# Mutating a nanobody against a bacterial ABM domain protein

The target is a bacterial protein containing an ABM domain.

Target sequence: MFVVLYRWSLIHGAEESFVSAWQEVTKYFLDNFDSLGSRLHKGDDGIWYAYAQWKSAEQRNFAAENSPDLEDVFKQMRNATKERYSEIVLDIHSDLLKRGNLD

The binder is a nanobody, numbered sequentially along its chain rather than by an antibody scheme.

Starting sequence: EVQLVESGGGQVETGGSLRLSCQASGSTDRIDIYAWFRQRPGKEREFVATILTSTGRSTYGSSVKGRFTISRDNAKSTVYLQMNSLKPEDTAVYYCYALLEPPNSWGQGTQVTVSS

This is the structural model for those sequences.
Amino acid sequence: MFVVLYRWSLIHGAEESFVSAWQEVTKYFLDNFDSLGSRLHKGDDGIWYAYAQWKSAEQRNFAAENSPDLEDVFKQMRNATKERYSEIVLDIHSDLLKRGNLD
Amino acid sequence: EVQLVESGGGQVETGGSLRLSCQASGSTDRIDIYAWFRQRPGKEREFVATILTSTGRSTYGSSVKGRFTISRDNAKSTVYLQMNSLKPEDTAVYYCYALLEPPNSWGQGTQVTVSS
Repeated sequence: MFVVLYRWSLIHGAEESFVSAWQEVTKYFLDNFDSLGSRLHKGDDGIWYAYAQWKSAEQRNFAAENSPDLEDVFKQMRNATKERYSEIVLDIHSDLLKRGNLD
Repeated sequence: EVQLVESGGGQVETGGSLRLSCQASGSTDRIDIYAWFRQRPGKEREFVATILTSTGRSTYGSSVKGRFTISRDNAKSTVYLQMNSLKPEDTAVYYCYALLEPPNSWGQGTQVTVSS
């Protein structure tokens, strides 16, 4: 299990463009690279967070490095982004989330 | 614990076709993705194609899309690369790759030479 938290601040007014591109990337990884899914959040601090799960870091890296179909979509995400912060790798220490209703 | 053996390489004229095969052995039920990569003379190894073992969904590098087709036979633990409309720039060593949680596996490569 590889768990990663991505963080961005977005250019004002570019939020819908960012979300559209993020959804396209996330669906592509789900469909073509067997990702375990991701959830995008707008924080009350104004920062945007994506929690993502993969079977391994190798699978995540393979997908990110080998998706030429996404080149224009990645560009759309970058163009909507004011700053992309360093990713945070997480270990699941305890998991008490309810399943099913929030997905 | 997965071994990969490529075959089907060789020399072919421009416009011709070749079919590469890659036989997997060992813990093949744990393979999530098969892929083909290639290394052209003087270039870094580059992505050619992927296939999910579960659904058969496939993706391609832009230089080969429309000309190459990846396929698999899960019962035989075999992945194929059908290469059509070959060009001299497709000359490379082609590598089979299997992605599983750990460790991933590479084949030893098979040479494809496309002559003018």

The site on the target combines helix residues (Tyr28, Asp31, Asn32, Glu58, Gln59, Phe62) with loop residues (Phe33, Asp34, Lys55, Ser56, Asn66, Pro68, Asp69). All structures and outcomes here come from computation, not experiment. Each mutant is built on the running best, initially the starting design.

## Valine in place of Ala35, tyrosine in place of Leu52

The binder's Ala35, in CDR1, grazes the target's Phe62, while Leu52, in CDR2, rests against the target's Asn32, Phe33 and Asp34. Set against the running best, the mutant is predicted to bind less well. It has no reliable modelled pose. Both mutations add bulk, so either could crowd the interface.

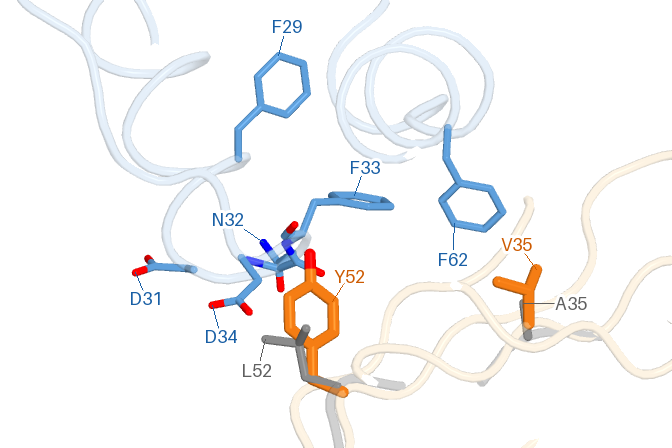
Val35 and Tyr52 overlaid on the earlier pose near target Phe33 and Phe62, with old side chains gray, new ones orange and target residues blue. Here and below, any dashes link polar atoms that lie close in one sampled model; a bond that most other predictions lack is treated as absent in the text.

## Isoleucine in place of Leu52

This mutation reshapes the side chain lying against target Asn32, Phe33 and Asp34 without changing its size. The mutant shows poorer predicted binding, and its placement is uncertain. Isoleucine branches closer to the backbone, which suggests that being hydrophobic is not enough here.

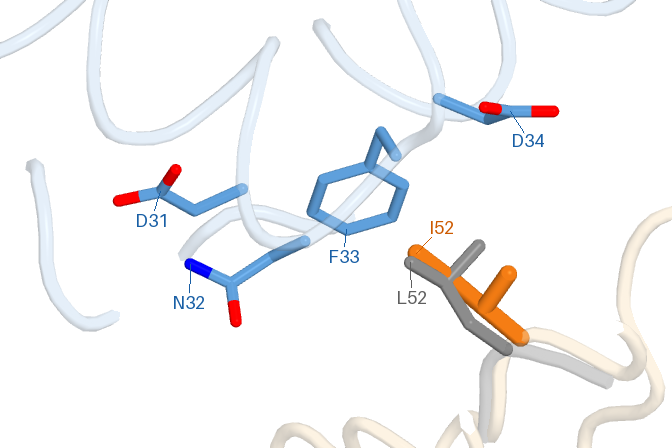
Isoleucine at binder position 52, beside target Asn32, Phe33 and Asp34.

## Valine in place of Leu52

Now the same contact is shortened by one carbon. Valine yields a binder expected to grip less firmly than the running best. No dependable pose emerges; valine may lack leucine's reach toward target Phe33.

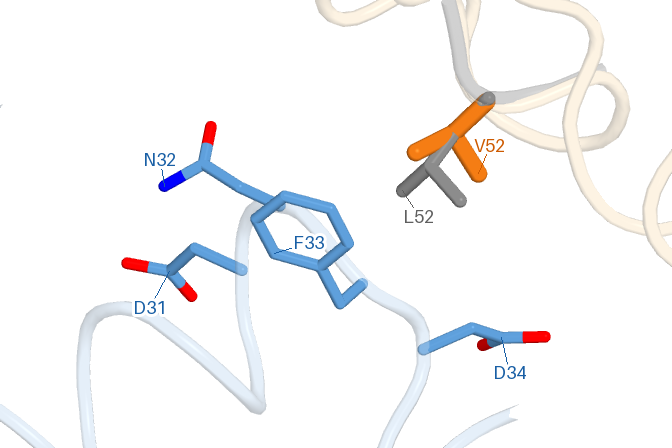
Valine at binder position 52, beside target Asn32, Phe33 and Asp34.

## Threonine in place of Ala35, isoleucine in place of Leu99

Ala35 brushes target Phe62, and Leu99, in CDR3, lies against target Glu58, Gln59 and Phe62. Put simply, the mutant is predicted to stick about as well as before. However, it sits differently: Thr35 hydrogen-bonds to target Asn79, which Ile99 also touches. The tie therefore says little about how these residues suit the original site, and neither is kept.

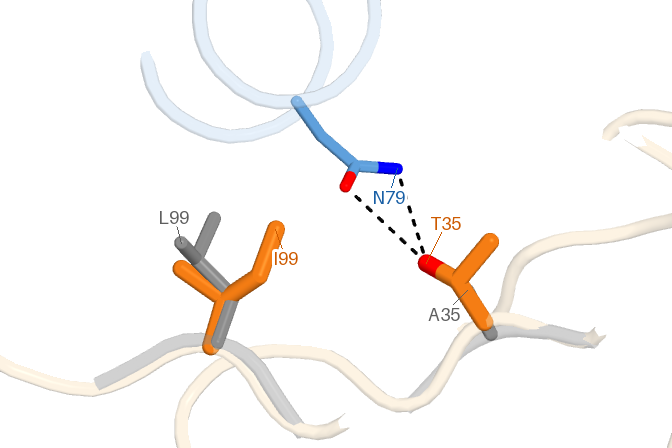
Thr35 and Ile99 near target Asn79, with the old binder overlaid on the new pose.

## Phenylalanine in place of Leu52

An aromatic ring replaces the leucine that meets target Asn32, Phe33 and Asp34. The computed consequence for complex formation is a loss, with no trustworthy pose. Since smaller, equal-sized and larger replacements all fare worse, leucine's particular shape probably matters.

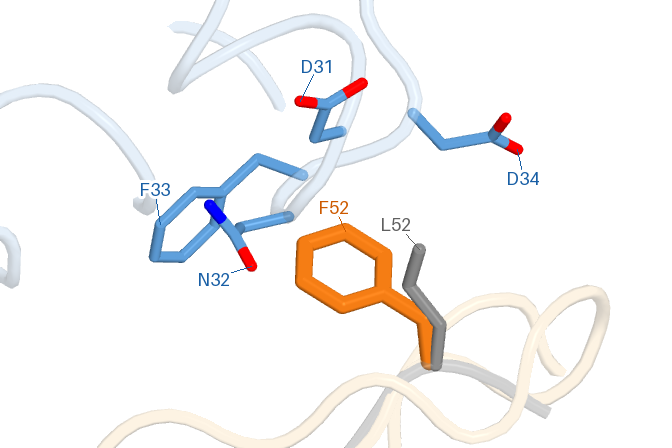
Phe52 overlaid on the earlier pose beside target Asn32, Phe33 and Asp34.

## Glutamine in place of Asp32, threonine in place of Leu99

The binder's Asp32, in CDR1, forms a salt bridge with target Lys55 and a hydrogen bond to Gln59, although it lies near the like-charged Asp34. Leu99 contacts target Glu58, Gln59 and Phe62. Against the running best, predicted binding is inferior, and the model cannot settle on a pose. Glutamine removes the repulsion but also the salt bridge, while threonine offers less hydrophobic surface; either could be responsible.

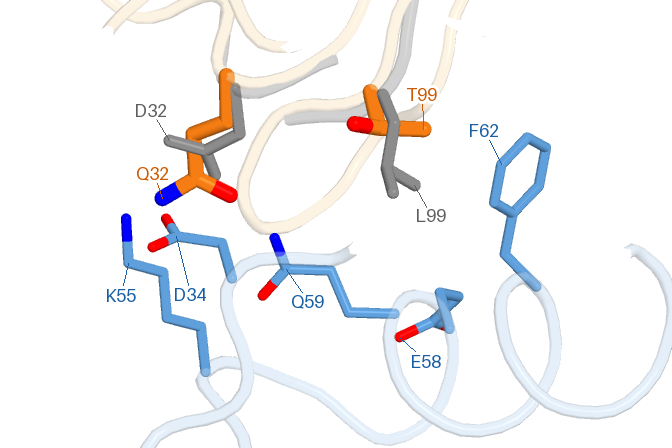
Gln32 and Thr99 overlaid on the earlier pose near target Asp34, Lys55, Gln59 and Phe62.

## Phenylalanine in place of Tyr97, asparagine in place of Leu100

Both positions are in CDR3, where Tyr97 leans on target Phe62 and Leu100 makes no lasting target contact. The mutant shows better predicted binding and becomes the running best, carrying both mutations forward.

Phe97 keeps the contact with Phe62, Asn100 stays clear of the target, and binder Asp32 loses its hydrogen bond to target Gln59. These contacts do not explain the gain. Shedding a hydroxyl beside a nonpolar ring might help, as might removing an exposed leucine.

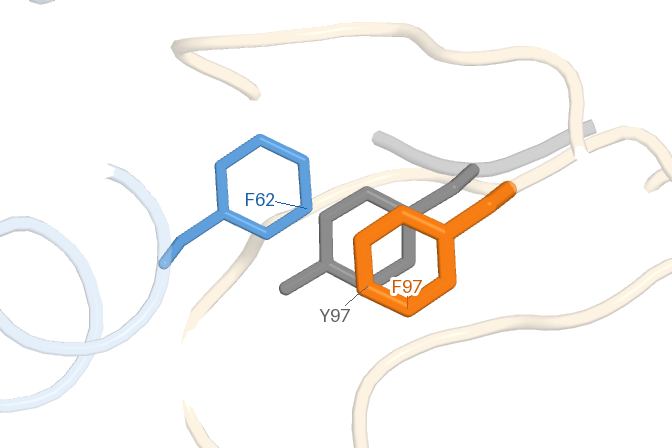
Phenylalanine at binder position 97, beside target Phe62.

## Isoleucine in place of Phe97

The binder's Phe97 meets target Phe62, one aromatic side chain against another. Isoleucine yields a binder predicted to grip far less firmly, with no convincing pose. A short, branched side chain probably cannot replace the broad surface that tyrosine and phenylalanine both offer.

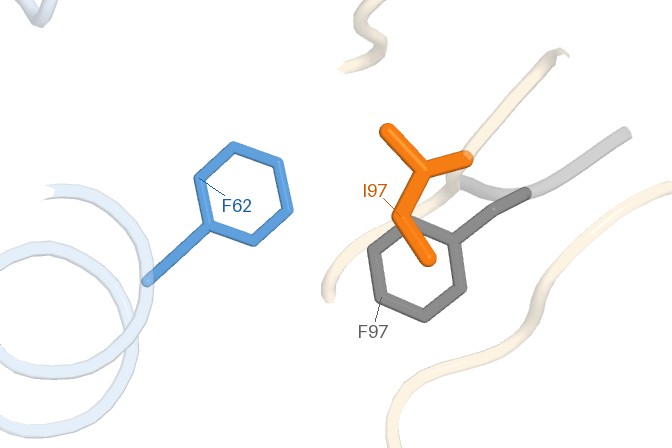
Isoleucine at binder position 97, beside target Phe62.

## Valine in place of Ile33, phenylalanine in place of Leu99

In the running best, CDR1's Ile33 touches target Phe33 and Phe62, and Leu99 touches Glu58, Gln59 and Phe62. This pair is expected to make the binder stick much less tightly. The pose is unresolved. Valine could leave a gap, or phenylalanine could crowd the target helix, but their effects cannot be separated.

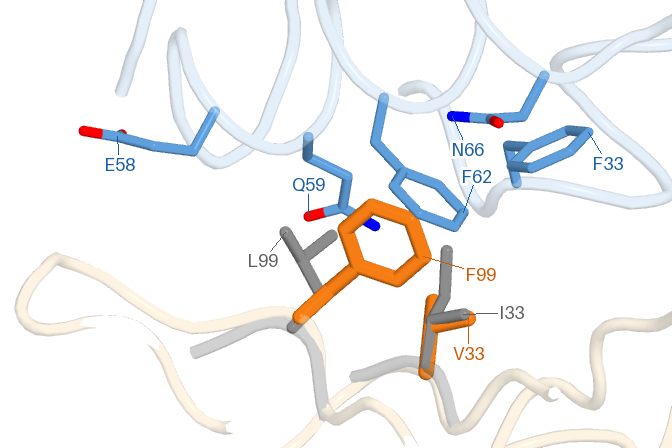
Val33 and Phe99 overlaid on the earlier pose near target Phe33, Gln59 and Phe62.

## Asparagine in place of Thr50, leucine in place of Phe97

Thr50, in CDR2, and Phe97 both press against target Phe62. The modelled consequence for complex formation is a large loss, leaving no reliable pose. Removing the ring at position 97 again accompanies a steep drop, although putting a polar amide beside Phe62 may also contribute.

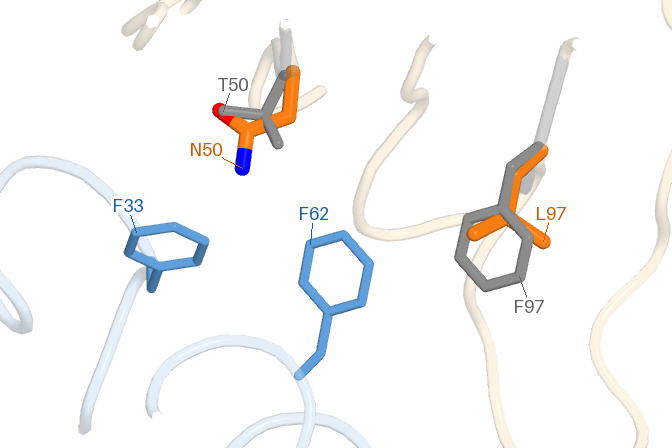
Asn50 and Leu97 overlaid on the earlier pose near target Phe33 and Phe62.

## Isoleucine in place of Leu99

This time the leucine against target Glu58, Gln59 and Phe62 is changed alone. Compared with the running best, the mutant is predicted to bind more weakly, and its position is uncertain. Branching near the backbone may fit this helix surface poorly. The earlier tie involving Ile99 came with different accompanying residues and a different pose.

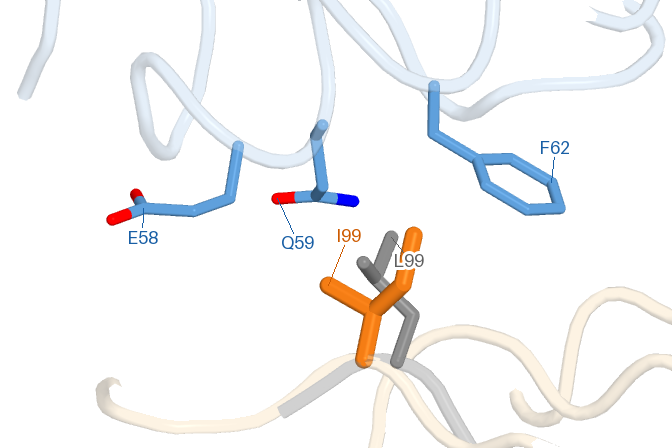
Isoleucine at binder position 99, beside target Glu58, Gln59 and Phe62.

## Phenylalanine in place of Leu52, arginine in place of Ser54

Leu52 covers target Asn32, Phe33 and Asp34, while nearby Ser54 just reaches Asp34. The mutant shows much poorer predicted binding and no dependable pose. Arginine could in principle pair with Asp34, but it does not rescue a phenylalanine already disfavored on the starting design. Its own effect remains unknown.

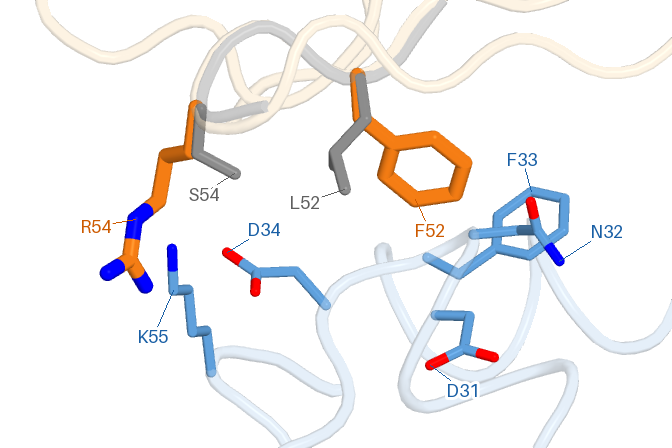
Phe52 and Arg54 overlaid on the earlier pose near target Phe33, Asp34 and Lys55.

## Tyrosine in place of Arg57

Arg57, in CDR2, lies along target Asn32 and hydrogen-bonds to it. Tyrosine yields a binder expected to hold the target far less firmly. The model cannot place it with confidence. A rigid, neutral ring probably cannot imitate a flexible, positively charged hydrogen-bond donor so near the target's acidic Asp31.

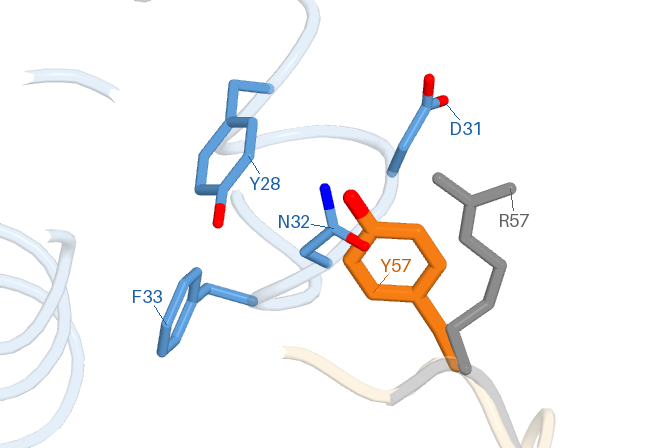
Tyr57 overlaid on the earlier pose near target Tyr28, Asp31 and Asn32.

## Valine in place of Ser58

Ser58, also in CDR2, makes only glancing contact with target Asn32. Put simply, valine is predicted to make the binder stick less tightly, and no clear pose results. So marginal a contact does not explain the loss; valine might disturb the neighboring Arg57 and Thr59, which both meet Asn32.

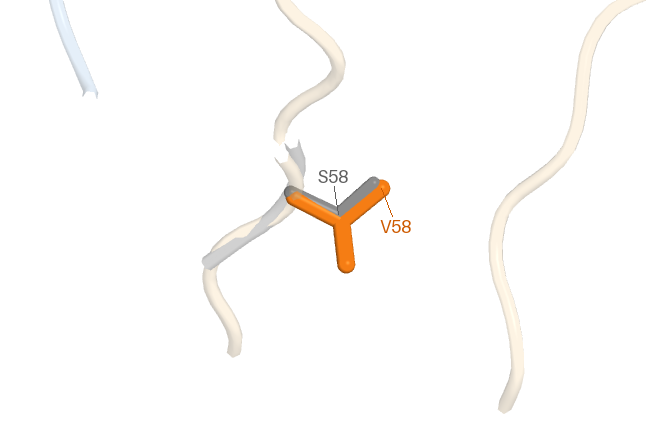
Valine at binder position 58, with no target residue close enough to be drawn.

## Glutamine in place of Ile33

The binder's Ile33 makes nonpolar contacts with target Phe33 and Phe62. The predicted consequence for complex formation is a gain, and this mutant becomes the running best.

Gln33 still touches both rings and adds hydrogen bonds to target Gln59 and the backbone of target Asn32. Elsewhere, binder Thr50 gains contact with target Phe33, while binder Asp32 stops resting against Gln59. Glutamine probably suits this spot because its carbon stem can lie against the rings while its amide reaches polar partners.

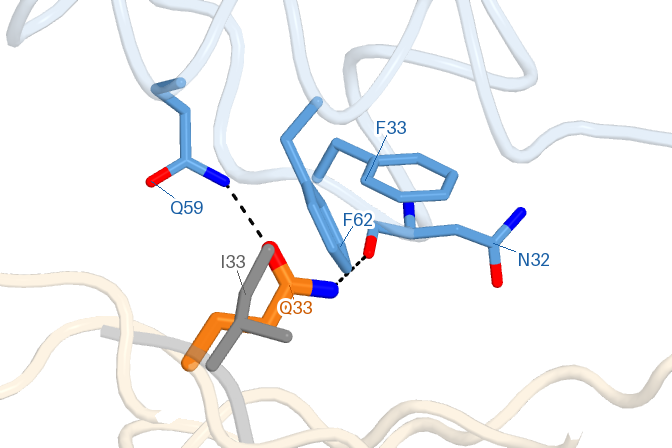
Glutamine at binder position 33, among target Asn32, Phe33, Gln59 and Phe62.

## Serine in place of Arg30, isoleucine in place of Gln33

Arg30, in CDR1, has no persistent target contact, whereas Gln33 provides the ring contacts and hydrogen bonds just described. Set against the running best, the mutant is computed to bind less well. Ile33 still touches both rings but cannot make the hydrogen bonds, and Thr50 loses target Phe33. Ser30 makes no steady contact. The result fits a reversal of the glutamine gain, though serine may play a part.

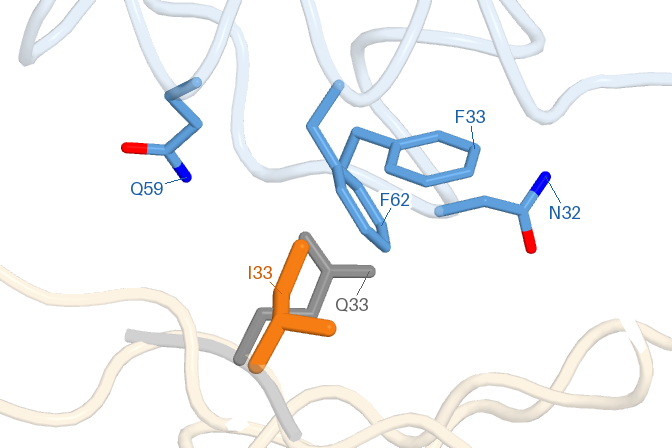
Isoleucine at binder position 33, among target Asn32, Phe33, Gln59 and Phe62.

## Histidine in place of Leu99

A polar ring replaces the leucine lying against target Glu58, Gln59 and Phe62. The mutant shows far poorer predicted binding, without a credible pose. Together with the isoleucine, threonine and phenylalanine mutants, this suggests that the original pose favors both leucine's shape and its nonpolar character.

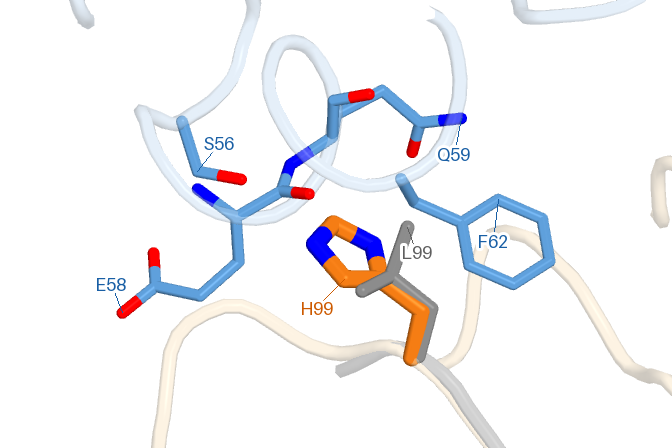
His99 overlaid on the earlier pose near target Glu58, Gln59 and Phe62.

## Tyrosine in place of Pro102, glycine in place of Pro103

Neither of these CDR3 prolines makes lasting contact with the target. The pair of mutations yields a binder predicted to grip far more firmly, and both are kept.

Tyr102 has no steady target contact, Gly103 only skims target Glu58, and binder Arg57 loses some contact with target Asn32. These changes do not account for so large a gain. Removing rigid prolines may let CDR3 settle better against the target, but neither mutation can be credited alone.

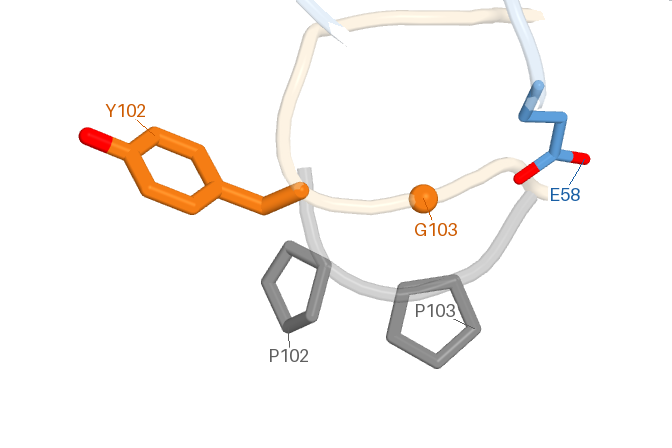
Tyr102 and Gly103 of the binder, with target Glu58.

## The overall best design

That last mutant is the overall best. It carries Gln33, Phe97, Asn100, Tyr102 and Gly103, has a confidently modelled interface, and is predicted to bind far better than the starting design.

Final sequence: EVQLVESGGGQVETGGSLRLSCQASGSTDRIDQYAWFRQRPGKEREFVATILTSTGRSTYGSSVKGRFTISRDNAKSTVYLQMNSLKPEDTAVYYCFALNEYGNSWGQGTQVTVSS

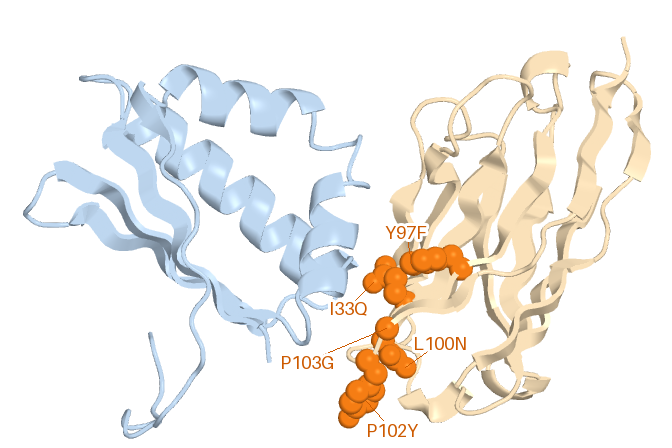
The whole final complex, with the target pale blue, the binder pale orange and side chains that differ from the start as orange spheres.

## What this target wants from a binder

The predictions favor a close-fitting surround for target Phe62, supplied by binder Gln33, Ala35, Phe37, Thr50, Phe97 and Leu99. They favor an aromatic ring at position 97 and leucine at 99. At the target's Asn32, Phe33 and Asp34, they favor leucine at position 52 and glutamine at 33, which in the final model keeps its hydrogen bond to the Asn32 backbone but not the one to Gln59.

Polar contacts complete the modelled interface. Arginine is favored over tyrosine at position 57, where it hydrogen-bonds to target Asn32 and the Asp31 backbone. Binder Asp32 pairs with target Lys55 and again bonds to Gln59, binder Lys65 pairs with target Asp69, and binder Asn104 bonds to target Glu58. Framework Phe47 lies against target Asn66 and Pro68. None of these last four binder positions is tested alone.

The predictions argue against reshaping Leu52 or Leu99, removing the ring at 97, or putting valine at 58. They favor tyrosine and glycine together over the prolines at 102 and 103, a reminder that residues with little target contact can still matter.